# Changing a nanobody against a PaaI family thioesterase

The target is a PaaI family thioesterase from Rhodovulum sulfidophilum.

Target sequence: MEIAERHSNAEGRMHGGVIASLLDAACGLPVRFIAPETDLVRAVTLTLSVSYIAAPKGPRVRATGRITGGGHRLVFSSGEVRDTDGRLIATATGSFKRLAPAAPGPTSKEPT

Starting nanobody, numbered sequentially along its chain: EVQLVESGGGLVQAGGSLRLSCVASGITFGNGLTAWYRQPPGNERDWVATIEGVIEVYADSVKGRFTVSRDNAKNTLYLQMNSLEPEDTATYYCWDYRNNIWGQGTLVTVSS

Modelled complex:
């Protein structure tokens, strides 16, 4: 996500709330794409702990996340946000709960 | 009329590299959620990597070796695969979440 000028023009910094939302998304996304599963699963955030390391000075950031532990239902993840120079802006750790899928519908589909 | 077309597969020696491309027509990737999956011979399809906006996430089996990226000017999704192993042998598919469409796949064979 490129930080818009108005998001960054207040004292040259991005709002901490925007960074936290990005980390929640980055930490949560891999929870939905786990091996060996082939479908996206729904998940909800249980906890997210954000550490703000440096003020973002540039207009652009990149985020990534990965699963760090847990099981099928309770999953732990970590994430980071960096600016375009690779400078670490913030990190997070979080826990997520995978929701049970809706009852599996017929994969071939409609009832008669 | 709406298509995803993968290319760049082939035979490569273990330790080698390949770059896969997925060109979309009839839709625009934009900042949407798009992903790479792979299907090893005789096995189920596995998730590999996802990009959504500035967020990149990877399956543990490919983290540090594979990089997903997108060039919106070319409407193309990429997968850079480095340090390839025989276990990476599979047909690789790109997938677009919003339209729920798959490409026809490109075969990657990694020999020891």
């Amino acid at each position: 996500m490129e930080i818009a000028e108005r998001h960054s023009n207040a004292e040259g910094r991005m709002h901490g709330g925007v960074i936290a939302s990005l980390l929640d998304a980055a930490c949560g996304l891999p929870v939905r794409f786990i091996a060996p599963e082939t479908d996206l699963v729904r998940a909800v955030t249980l906890t997210l702990s954000v550490s703000y390391i440096a003020a973002p000075k540039g207009p652009r950031v990149r985020a990534t996340g990965r699963i760090t532990g847990g099981g099928h239902r309770l999953v732990f993840s970590s994430g980071e946000v960096r600016d375009t120079d690779g400078r670490l802006i913030a990190t997070a750790t979080g826990s997520f709960k995978r929701l049970a899928p809706a009852a599996p519908g017929p994969t071939s589909k409609e009832p008669t | 009329e709406v298509q995803l077309v993968e290319s760049g597969g082939g035979l490569v020696q273990a330790g080698g590299s390949l770059r896969l491309s997925c060109v979309a027509s009839g839709i625009t990737f934009g900042n949407g959620l798009t992903a790479w999956y792979r299907q090893p011979p005789g096995n189920e399809r596995d998730w590999v990597a996802t990009i959504e906006g500035v967020i990149e996430v990877y399956a543990d089996s490919v983290k540090g070796r594979f990089t997903v990226s997108r060039d919106n000017a070319k409407n193309t999704l990429y997968l850079q695969m480095n340090s390839l192993e025989p276990e990476d042998t599979a047909t690789y598919y790109c997938w677009d979440y919003r339209n729920n469409i798959w490409g026809q796949g490109t075969l990657v064979t990694v020999s020891s």

All structures and binding effects described here were predicted by computation, and none was measured.

## Round 1: V54H

The change V54H gave a large predicted loss. In the parent sequence, binder Val54 in CDR2 rested against target Met1 and Leu22, while its backbone hydrogen-bonded to that of target Ala63. With histidine, the nanobody could not be placed reliably on the target. A larger, more polar ring probably fitted poorly so close to the paired backbones.

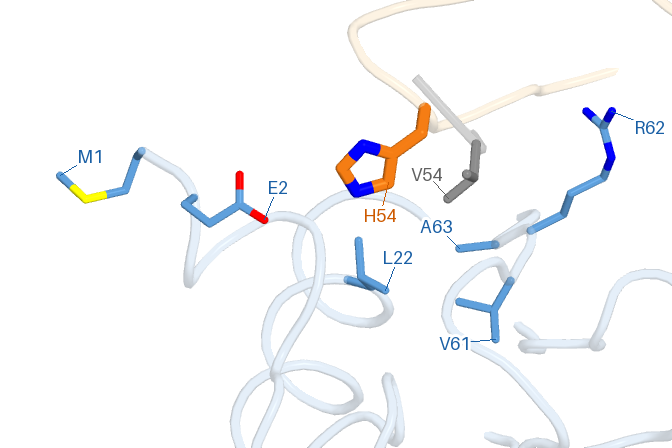
The V54H change near target Met1, Leu22 and Ala63, with the old side chain in gray, the new one in orange and target residues in blue. Dashes in these pictures mark polar contacts in a single prediction; the text goes by what most predictions agree on, which may be fewer bonds.

## Round 2: L33F and V54Y

Together, L33F and V54Y were computed to be strongly unfavorable. Binder Leu33 in CDR1 had touched target Phe33 and Leu40, and binder Val54 had touched target Met1 and Leu22. Aromatic rings at both positions left no dependable model of the complex. Either could have crowded its hydrophobic neighbors, and this round could not separate them. The starting sequence remained the parent.

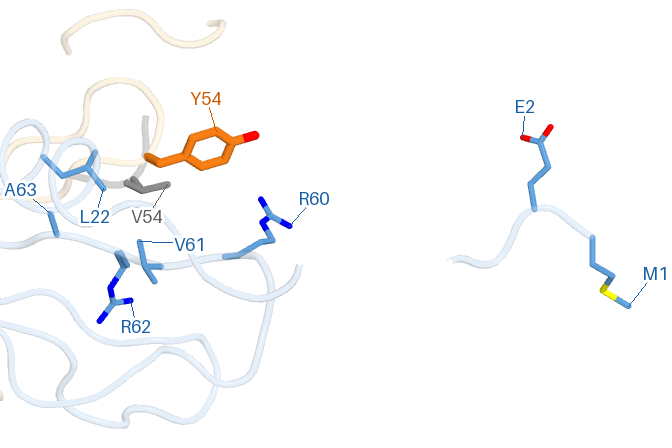
The V54Y change beside target Met1, Leu22, Arg62 and Ala63.

## Round 3: I55F

A large predicted loss followed I55F. Binder Ile55 in CDR2 had lain against Ala25 and Ala26 on a target helix, whereas the phenylalanine variant had no well-defined placement. Small alanine side chains let a partner come close to the helix backbone, so a long, rigid ring may have held the loop too far away.

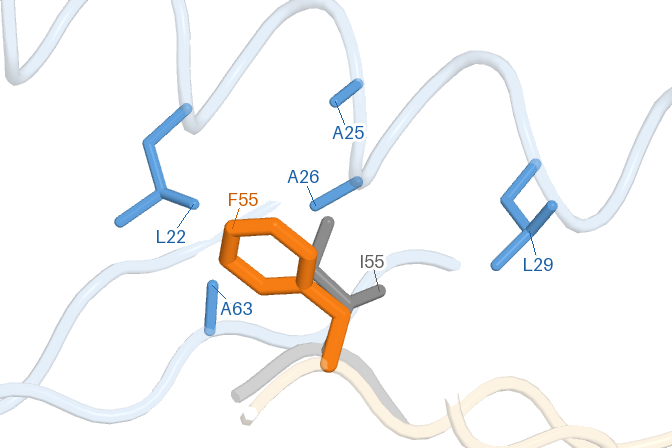
The I55F variant laid onto the earlier design's pose, near target Leu22, Ala25, Ala26 and Leu29.

## Round 4: L33A

L33A was computed to be highly unfavorable. Binder Leu33 had reached both Phe33 and Leu40 in a target loop, and with alanine the binding arrangement became uncertain. A lone methyl group was probably too short to cover those hydrophobic side chains.

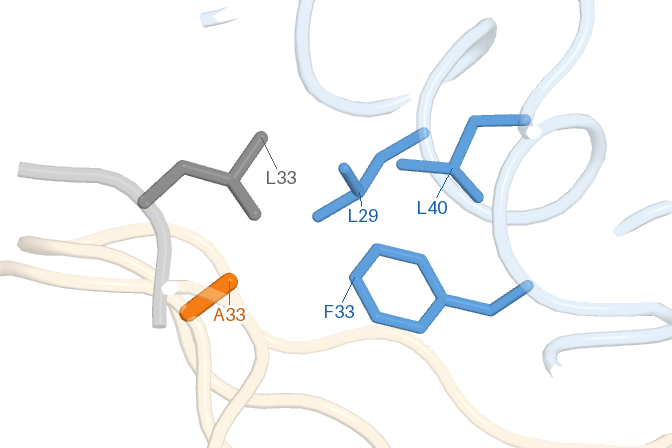
The L33A change facing target Leu29, Phe33 and Leu40.

## Round 5: L33F

On its own, L33F produced a large predicted loss. The binder leucine's contacts with target Phe33 and Leu40 gave way to an unreliable model, even though the replacement was also hydrophobic. With both a smaller and a larger side chain faring badly, shape appeared to matter here. This change was also enough to account for round 2, leaving the effect of V54Y unknown.

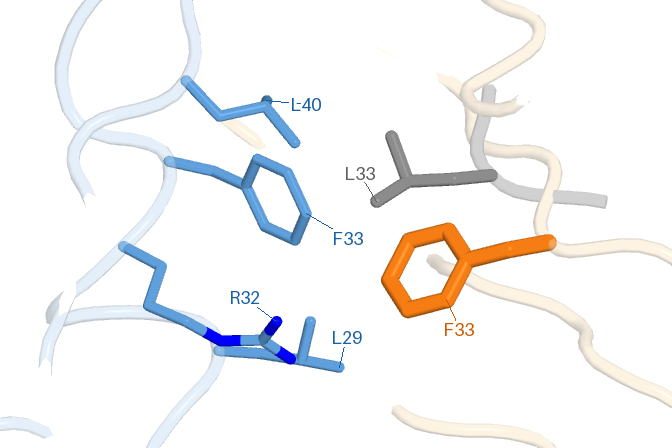
The L33F change among target Leu29, Arg32, Phe33 and Leu40.

## Round 6: L33E and I55L

The combination of L33E and I55L was computed to be very unfavorable. Binder Leu33 had contacted target Phe33 and Leu40, and binder Ile55 target Ala25 and Ala26, but the variant could not be positioned with confidence. Burying a carboxylate among nonpolar groups is generally costly, making glutamate a plausible cause. The shifted branch point at position 55 might also have contributed.

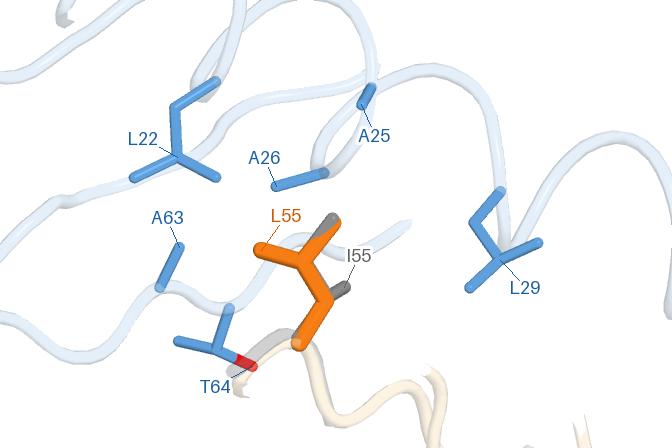
The I55L change, with the variant laid onto the earlier design's pose, near target Leu22, Ala25, Ala26 and Leu29.

## Round 7: E56D and V57T

Pairing E56D with V57T in CDR2 brought a large predicted loss. Binder Glu56 had formed a salt bridge with target Arg62 and hydrogen bonds through its backbone to target Ala63 and Thr64. Binder Val57 had rested on target Leu29, Pro30 and Gly65. No trustworthy complex emerged for the variant. Aspartate shortened the acid's reach and threonine brought a hydroxyl to a nonpolar surface, but neither effect was isolated.

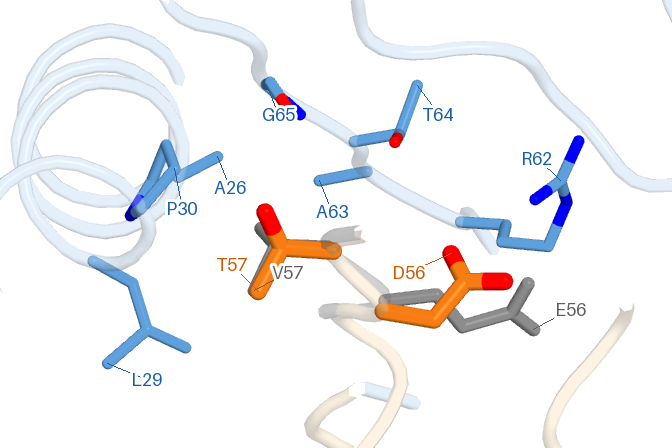
The V57T and E56D changes, with the variant laid onto the earlier design's pose, near target Leu29, Pro30, Arg62 and Thr64.

## Round 8: L33Y

For L33Y, the predicted loss was large. Binder Tyr33 kept the leucine's contact with target Leu40 but touched target Leu29 in place of target Phe33. Elsewhere, binder Val54 lost target Met1, and binder Glu56 exchanged its backbone hydrogen bond to target Thr64 for one to the backbone of target Gly65. The ring seemed to be accommodated only by shifting the interface, including CDR2.

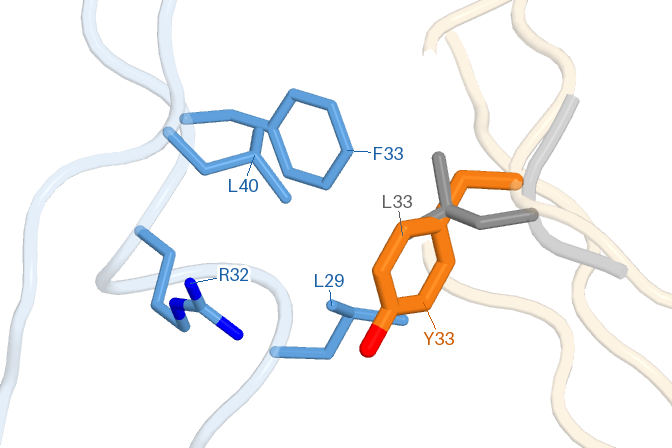
The L33Y change beside target Leu29, Arg32, Phe33 and Leu40.

## Round 9: V54A

V54A left predicted binding essentially unchanged. Binder Ala54 gave up the valine's contact with target Leu22 but kept target Met1 and the backbone hydrogen bond to target Ala63. Binder Trp102 also came to touch target Thr38. Set beside the histidine result, this suggested that position 54 needed to stay compact enough for backbone pairing more than it needed to reach Leu22. The parent kept valine.

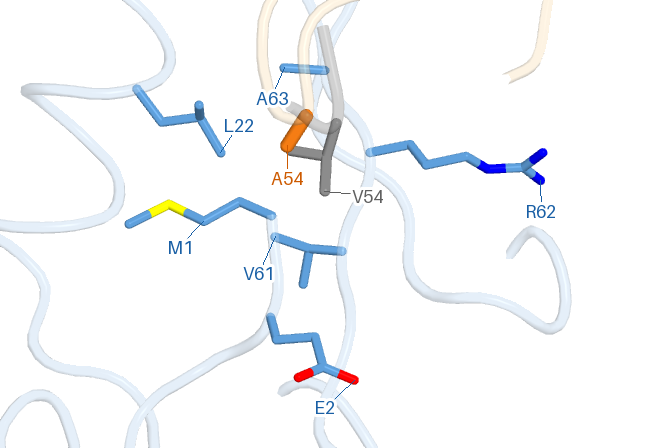
The V54A change near target Met1, Leu22, Arg62 and Ala63.

## Round 10: G53F

G53F yielded a predicted gain. Binder Gly53 in CDR2 had only grazed target Met1, whereas phenylalanine lay against it. Binder Trp95 in CDR3 and Trp102 in the framework also gained contact with target Thr38. The ring may have helped by covering nonpolar surface, or replacing flexible glycine may have steadied the loop. This variant became the parent sequence.

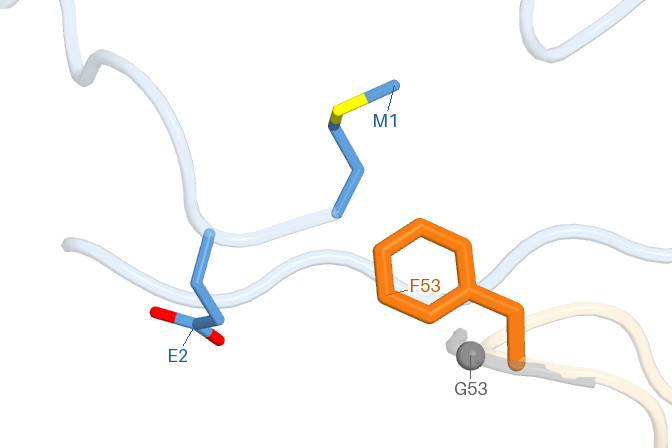
The G53F change next to target Met1 and Glu2.

## Round 11: E56D and Y97K

E56D combined with Y97K was computed to be favorable. Binder Asp56 retained the salt bridge to target Arg62 and the backbone hydrogen bonds to target Ala63 and Thr64. In CDR3, binder Lys97 touched target Leu40 as tyrosine had, presumably through its hydrocarbon stem. Binder Trp47 gained target Pro30, while binder Val54 lost target Met1.

These similar contacts did not explain the gain, and neither change could be credited alone. Aspartate was evidently acceptable in this setting, which cast some suspicion on V57T in round 7. Both changes were carried forward.

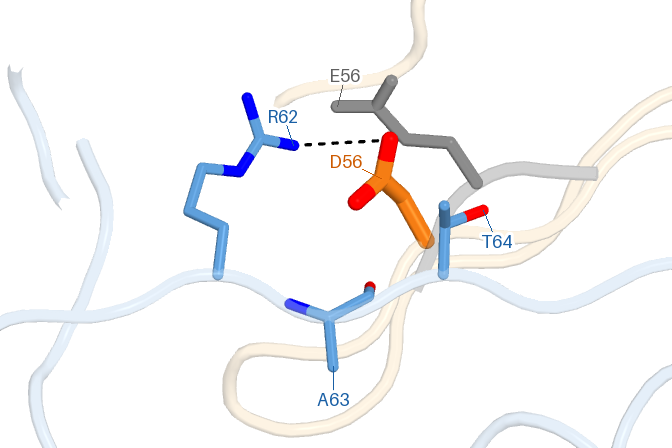
The E56D change beside target Arg62, Ala63 and Thr64.

## Round 12: F53R

With F53R there was no clear predicted gain or loss. In this comparison the parent's Phe53 leaned on target Ile3, while the arginine merely brushed target Arg62. Since giving up the ring cost little, the benefit of G53F may have owed more to replacing glycine than to a particular hydrophobic contact. Phenylalanine stayed in the parent.

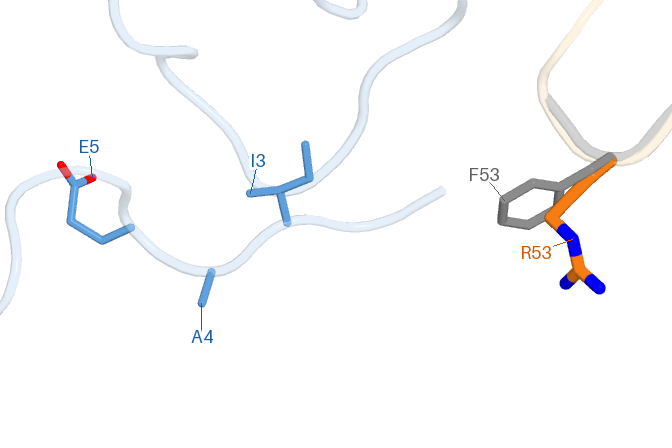
The F53R change near target Ile3, Ala4 and Glu5.

## Round 13: V57W

A predicted gain came with V57W. Binder Trp57 kept the valine's contacts with target Leu29 and Pro30 and reached target Phe33 instead of Gly65. The broad indole ring probably suited this hydrophobic patch by covering both the helix and the adjoining loop.

Around it, binder Tyr37 gained target Pro36, binder Ile55 gained target Leu29, and binder Val54 regained target Met1. Binder Trp47 lost target Pro30 and binder Thr50 lost target Phe33, both now touched by the new ring. V57W joined the parent sequence.

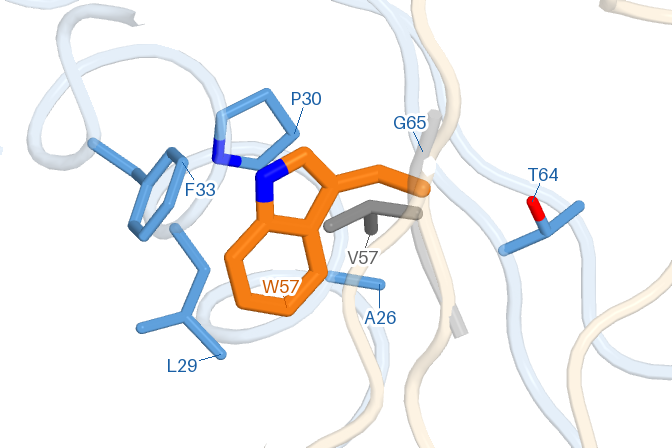
The V57W change among target Leu29, Pro30, Phe33 and Gly65.

## Round 14: L33V

L33V was computed to be strongly unfavorable. Binder Leu33 still contacted target Phe33 and Leu40 in the parent, but valine left the nanobody's placement unresolved. Being one carbon smaller and branched nearer the backbone, it probably could not fill the same space.

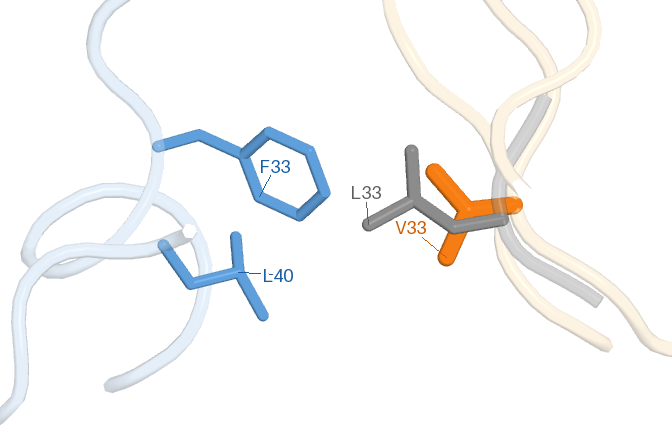
The L33V change facing target Phe33 and Leu40.

## Round 15: Y58H

Y58H was computed to be roughly neutral. Binder Tyr58 in CDR2 had made only marginal contact with target Thr64, and histidine had no persistent contact with the target. Binder Asp56 lost its backbone hydrogen bond to Thr64 but lay against that residue instead. Position 58 appeared peripheral, and the parent retained tyrosine.

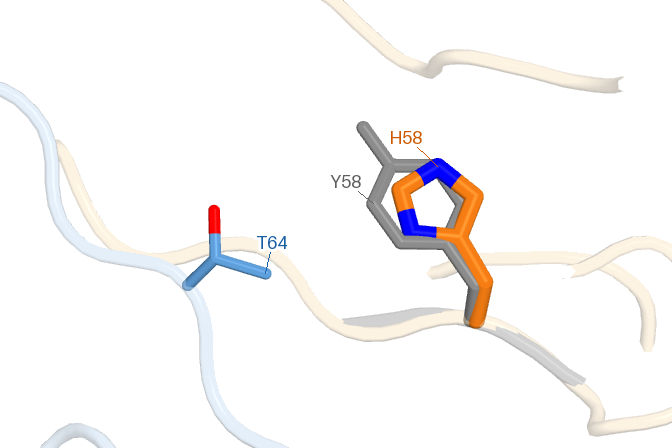
The Y58H change near target Thr64.

## Round 16: L33Y

In the current parent, L33Y resulted in a large predicted loss. Where binder Leu33 had met target Phe33 and Leu40, tyrosine this time gave no credible binding arrangement. The changes accumulated since round 8 had apparently not made room for a ring.

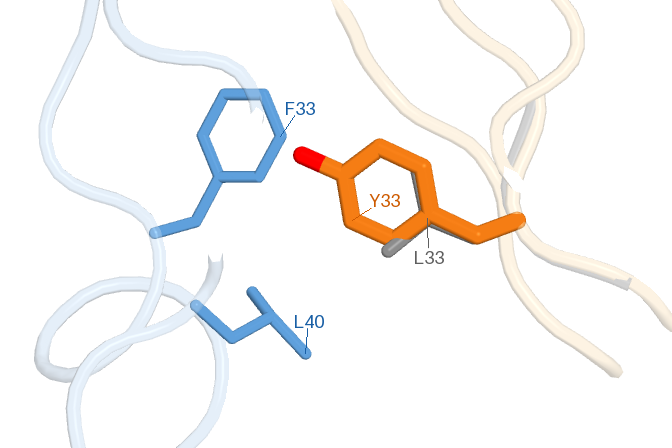
The L33Y variant laid onto the earlier design's pose, beside target Phe33 and Leu40.

## Round 17: F53Y and W95R

F53Y and W95R together were computed to be highly unfavorable. Binder Phe53 had rested on target Met1 and binder Trp95 on target Thr38, and the variant's position on the target was uncertain. Because position 53 had tolerated arginine, an added hydroxyl there seemed the less likely cause. Replacing the broad ring of Trp95 with a flexible, charged chain was more suspect, though it was not tested alone.

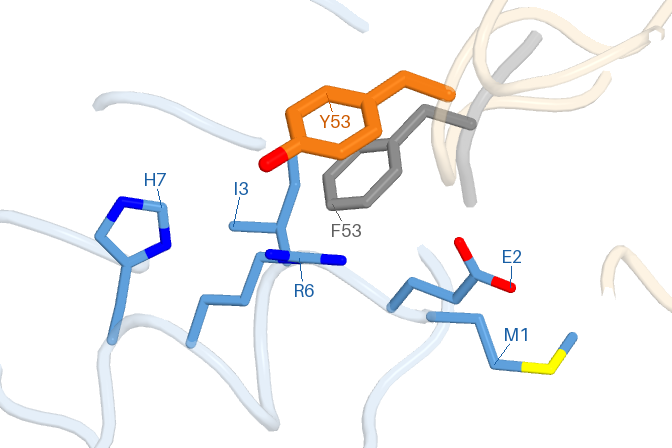
The F53Y change near target Met1, Glu2, Ile3, Arg6 and His7.

## Round 18: L33Y and I55T

Combining L33Y with I55T led to a large predicted loss. In the parent, binder Leu33 touched target Phe33 and Leu40, and binder Ile55 spanned target Leu22, Ala25, Ala26 and Leu29. The variant could not be modelled with confidence. A smaller, polar threonine would be expected to cover that helix face poorly, but L33Y alone had already caused a large predicted loss, so threonine's effect remained unknown.

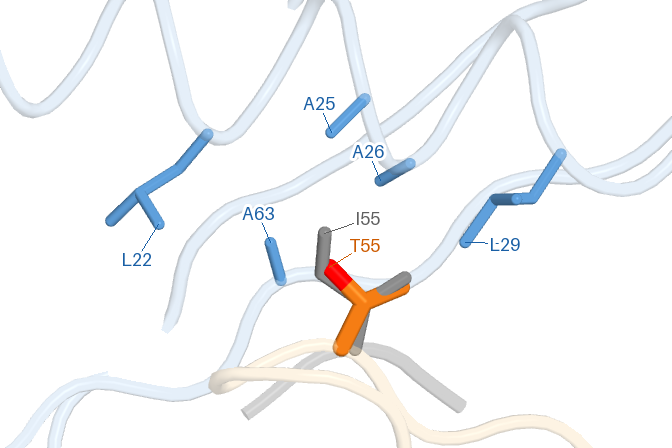
The I55T change against target Leu22, Ala25, Ala26 and Leu29.

## Round 19: F53P and W57I

The pair F53P and W57I was computed to be very unfavorable. Binder Phe53 had contacted target Met1, and binder Trp57 target Leu29, Pro30 and Phe33, but the variant had no reliable placement. Proline could have distorted the backbone just before the stretch that paired with the target, while isoleucine offered less surface than tryptophan. Their contributions could not be separated, and the parent was kept.

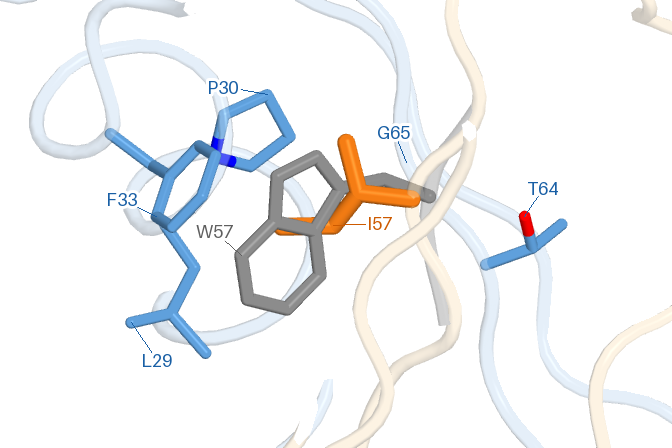
The W57I change, with the variant laid onto the earlier design's pose, near target Leu29, Pro30 and Phe33.

## The final design

The best design was the one from round 13, carrying G53F, E56D, V57W and Y97K. It showed a large predicted gain over the starting nanobody, and its interface was modelled with confidence.

Final sequence: EVQLVESGGGLVQAGGSLRLSCVASGITFGNGLTAWYRQPPGNERDWVATIEFVIDWYADSVKGRFTVSRDNAKNTLYLQMNSLEPEDTATYYCWDKRNNIWGQGTLVTVSS

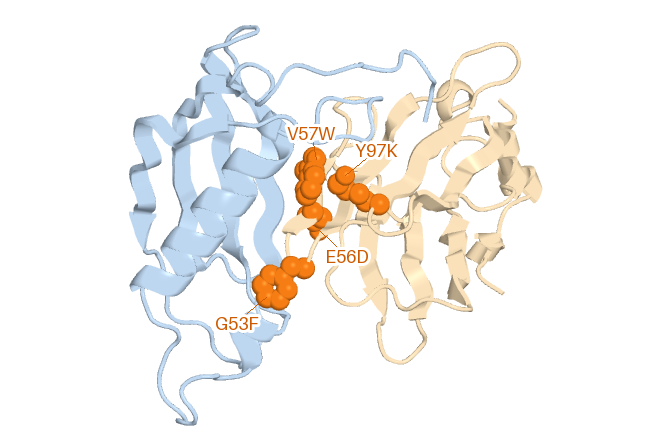
The whole final complex, with the target in pale blue, the binder in pale orange and side chains that differ from the start as orange spheres.

## What this target wants from a binder

The predictions favored a CDR2 that ran along the target's strand while laying hydrophobic side chains on the neighboring helix. In the final model, the backbones of binder Val54 and Asp56 paired with target Ala63, and Asp56 also hydrogen-bonded to target Thr64 and Gly65. Both acids tried at binder position 56 formed a salt bridge with target Arg62.

Binder position 54 favored a compact side chain, valine or alanine, over histidine. Isoleucine at 55 suited the helix face from target Leu22 to Leu29, where phenylalanine gave a large predicted loss. Position 57 had room for tryptophan across target Leu29, Pro30 and Phe33. Position 53 was more permissive, with phenylalanine preferred to glycine and arginine doing about as well as phenylalanine.

The clearest preference was for leucine at binder position 33, against target Phe33 and Leu40. Alanine, valine, phenylalanine and tyrosine each caused a large predicted loss. Binder Tyr37, Trp47, Trp95, Lys97 and Trp102 covered more of the same target loop, with Tyr37 hydrogen-bonding to the backbone of target Pro36 and Glu37, although their individual contributions were not isolated. Binder Lys63 remained close to the like charge of target Arg66, and changing it was never tested.

Overall, the predictions favored preserving Leu33 and the CDR2 backbone pairing, adding bulk at binder positions 53 and 57, and avoiding rings at 33, 54 and 55. Proline at 53, arginine at 95, glutamate at 33 and threonine at 55 or 57 also warranted caution, but each appeared only alongside another change.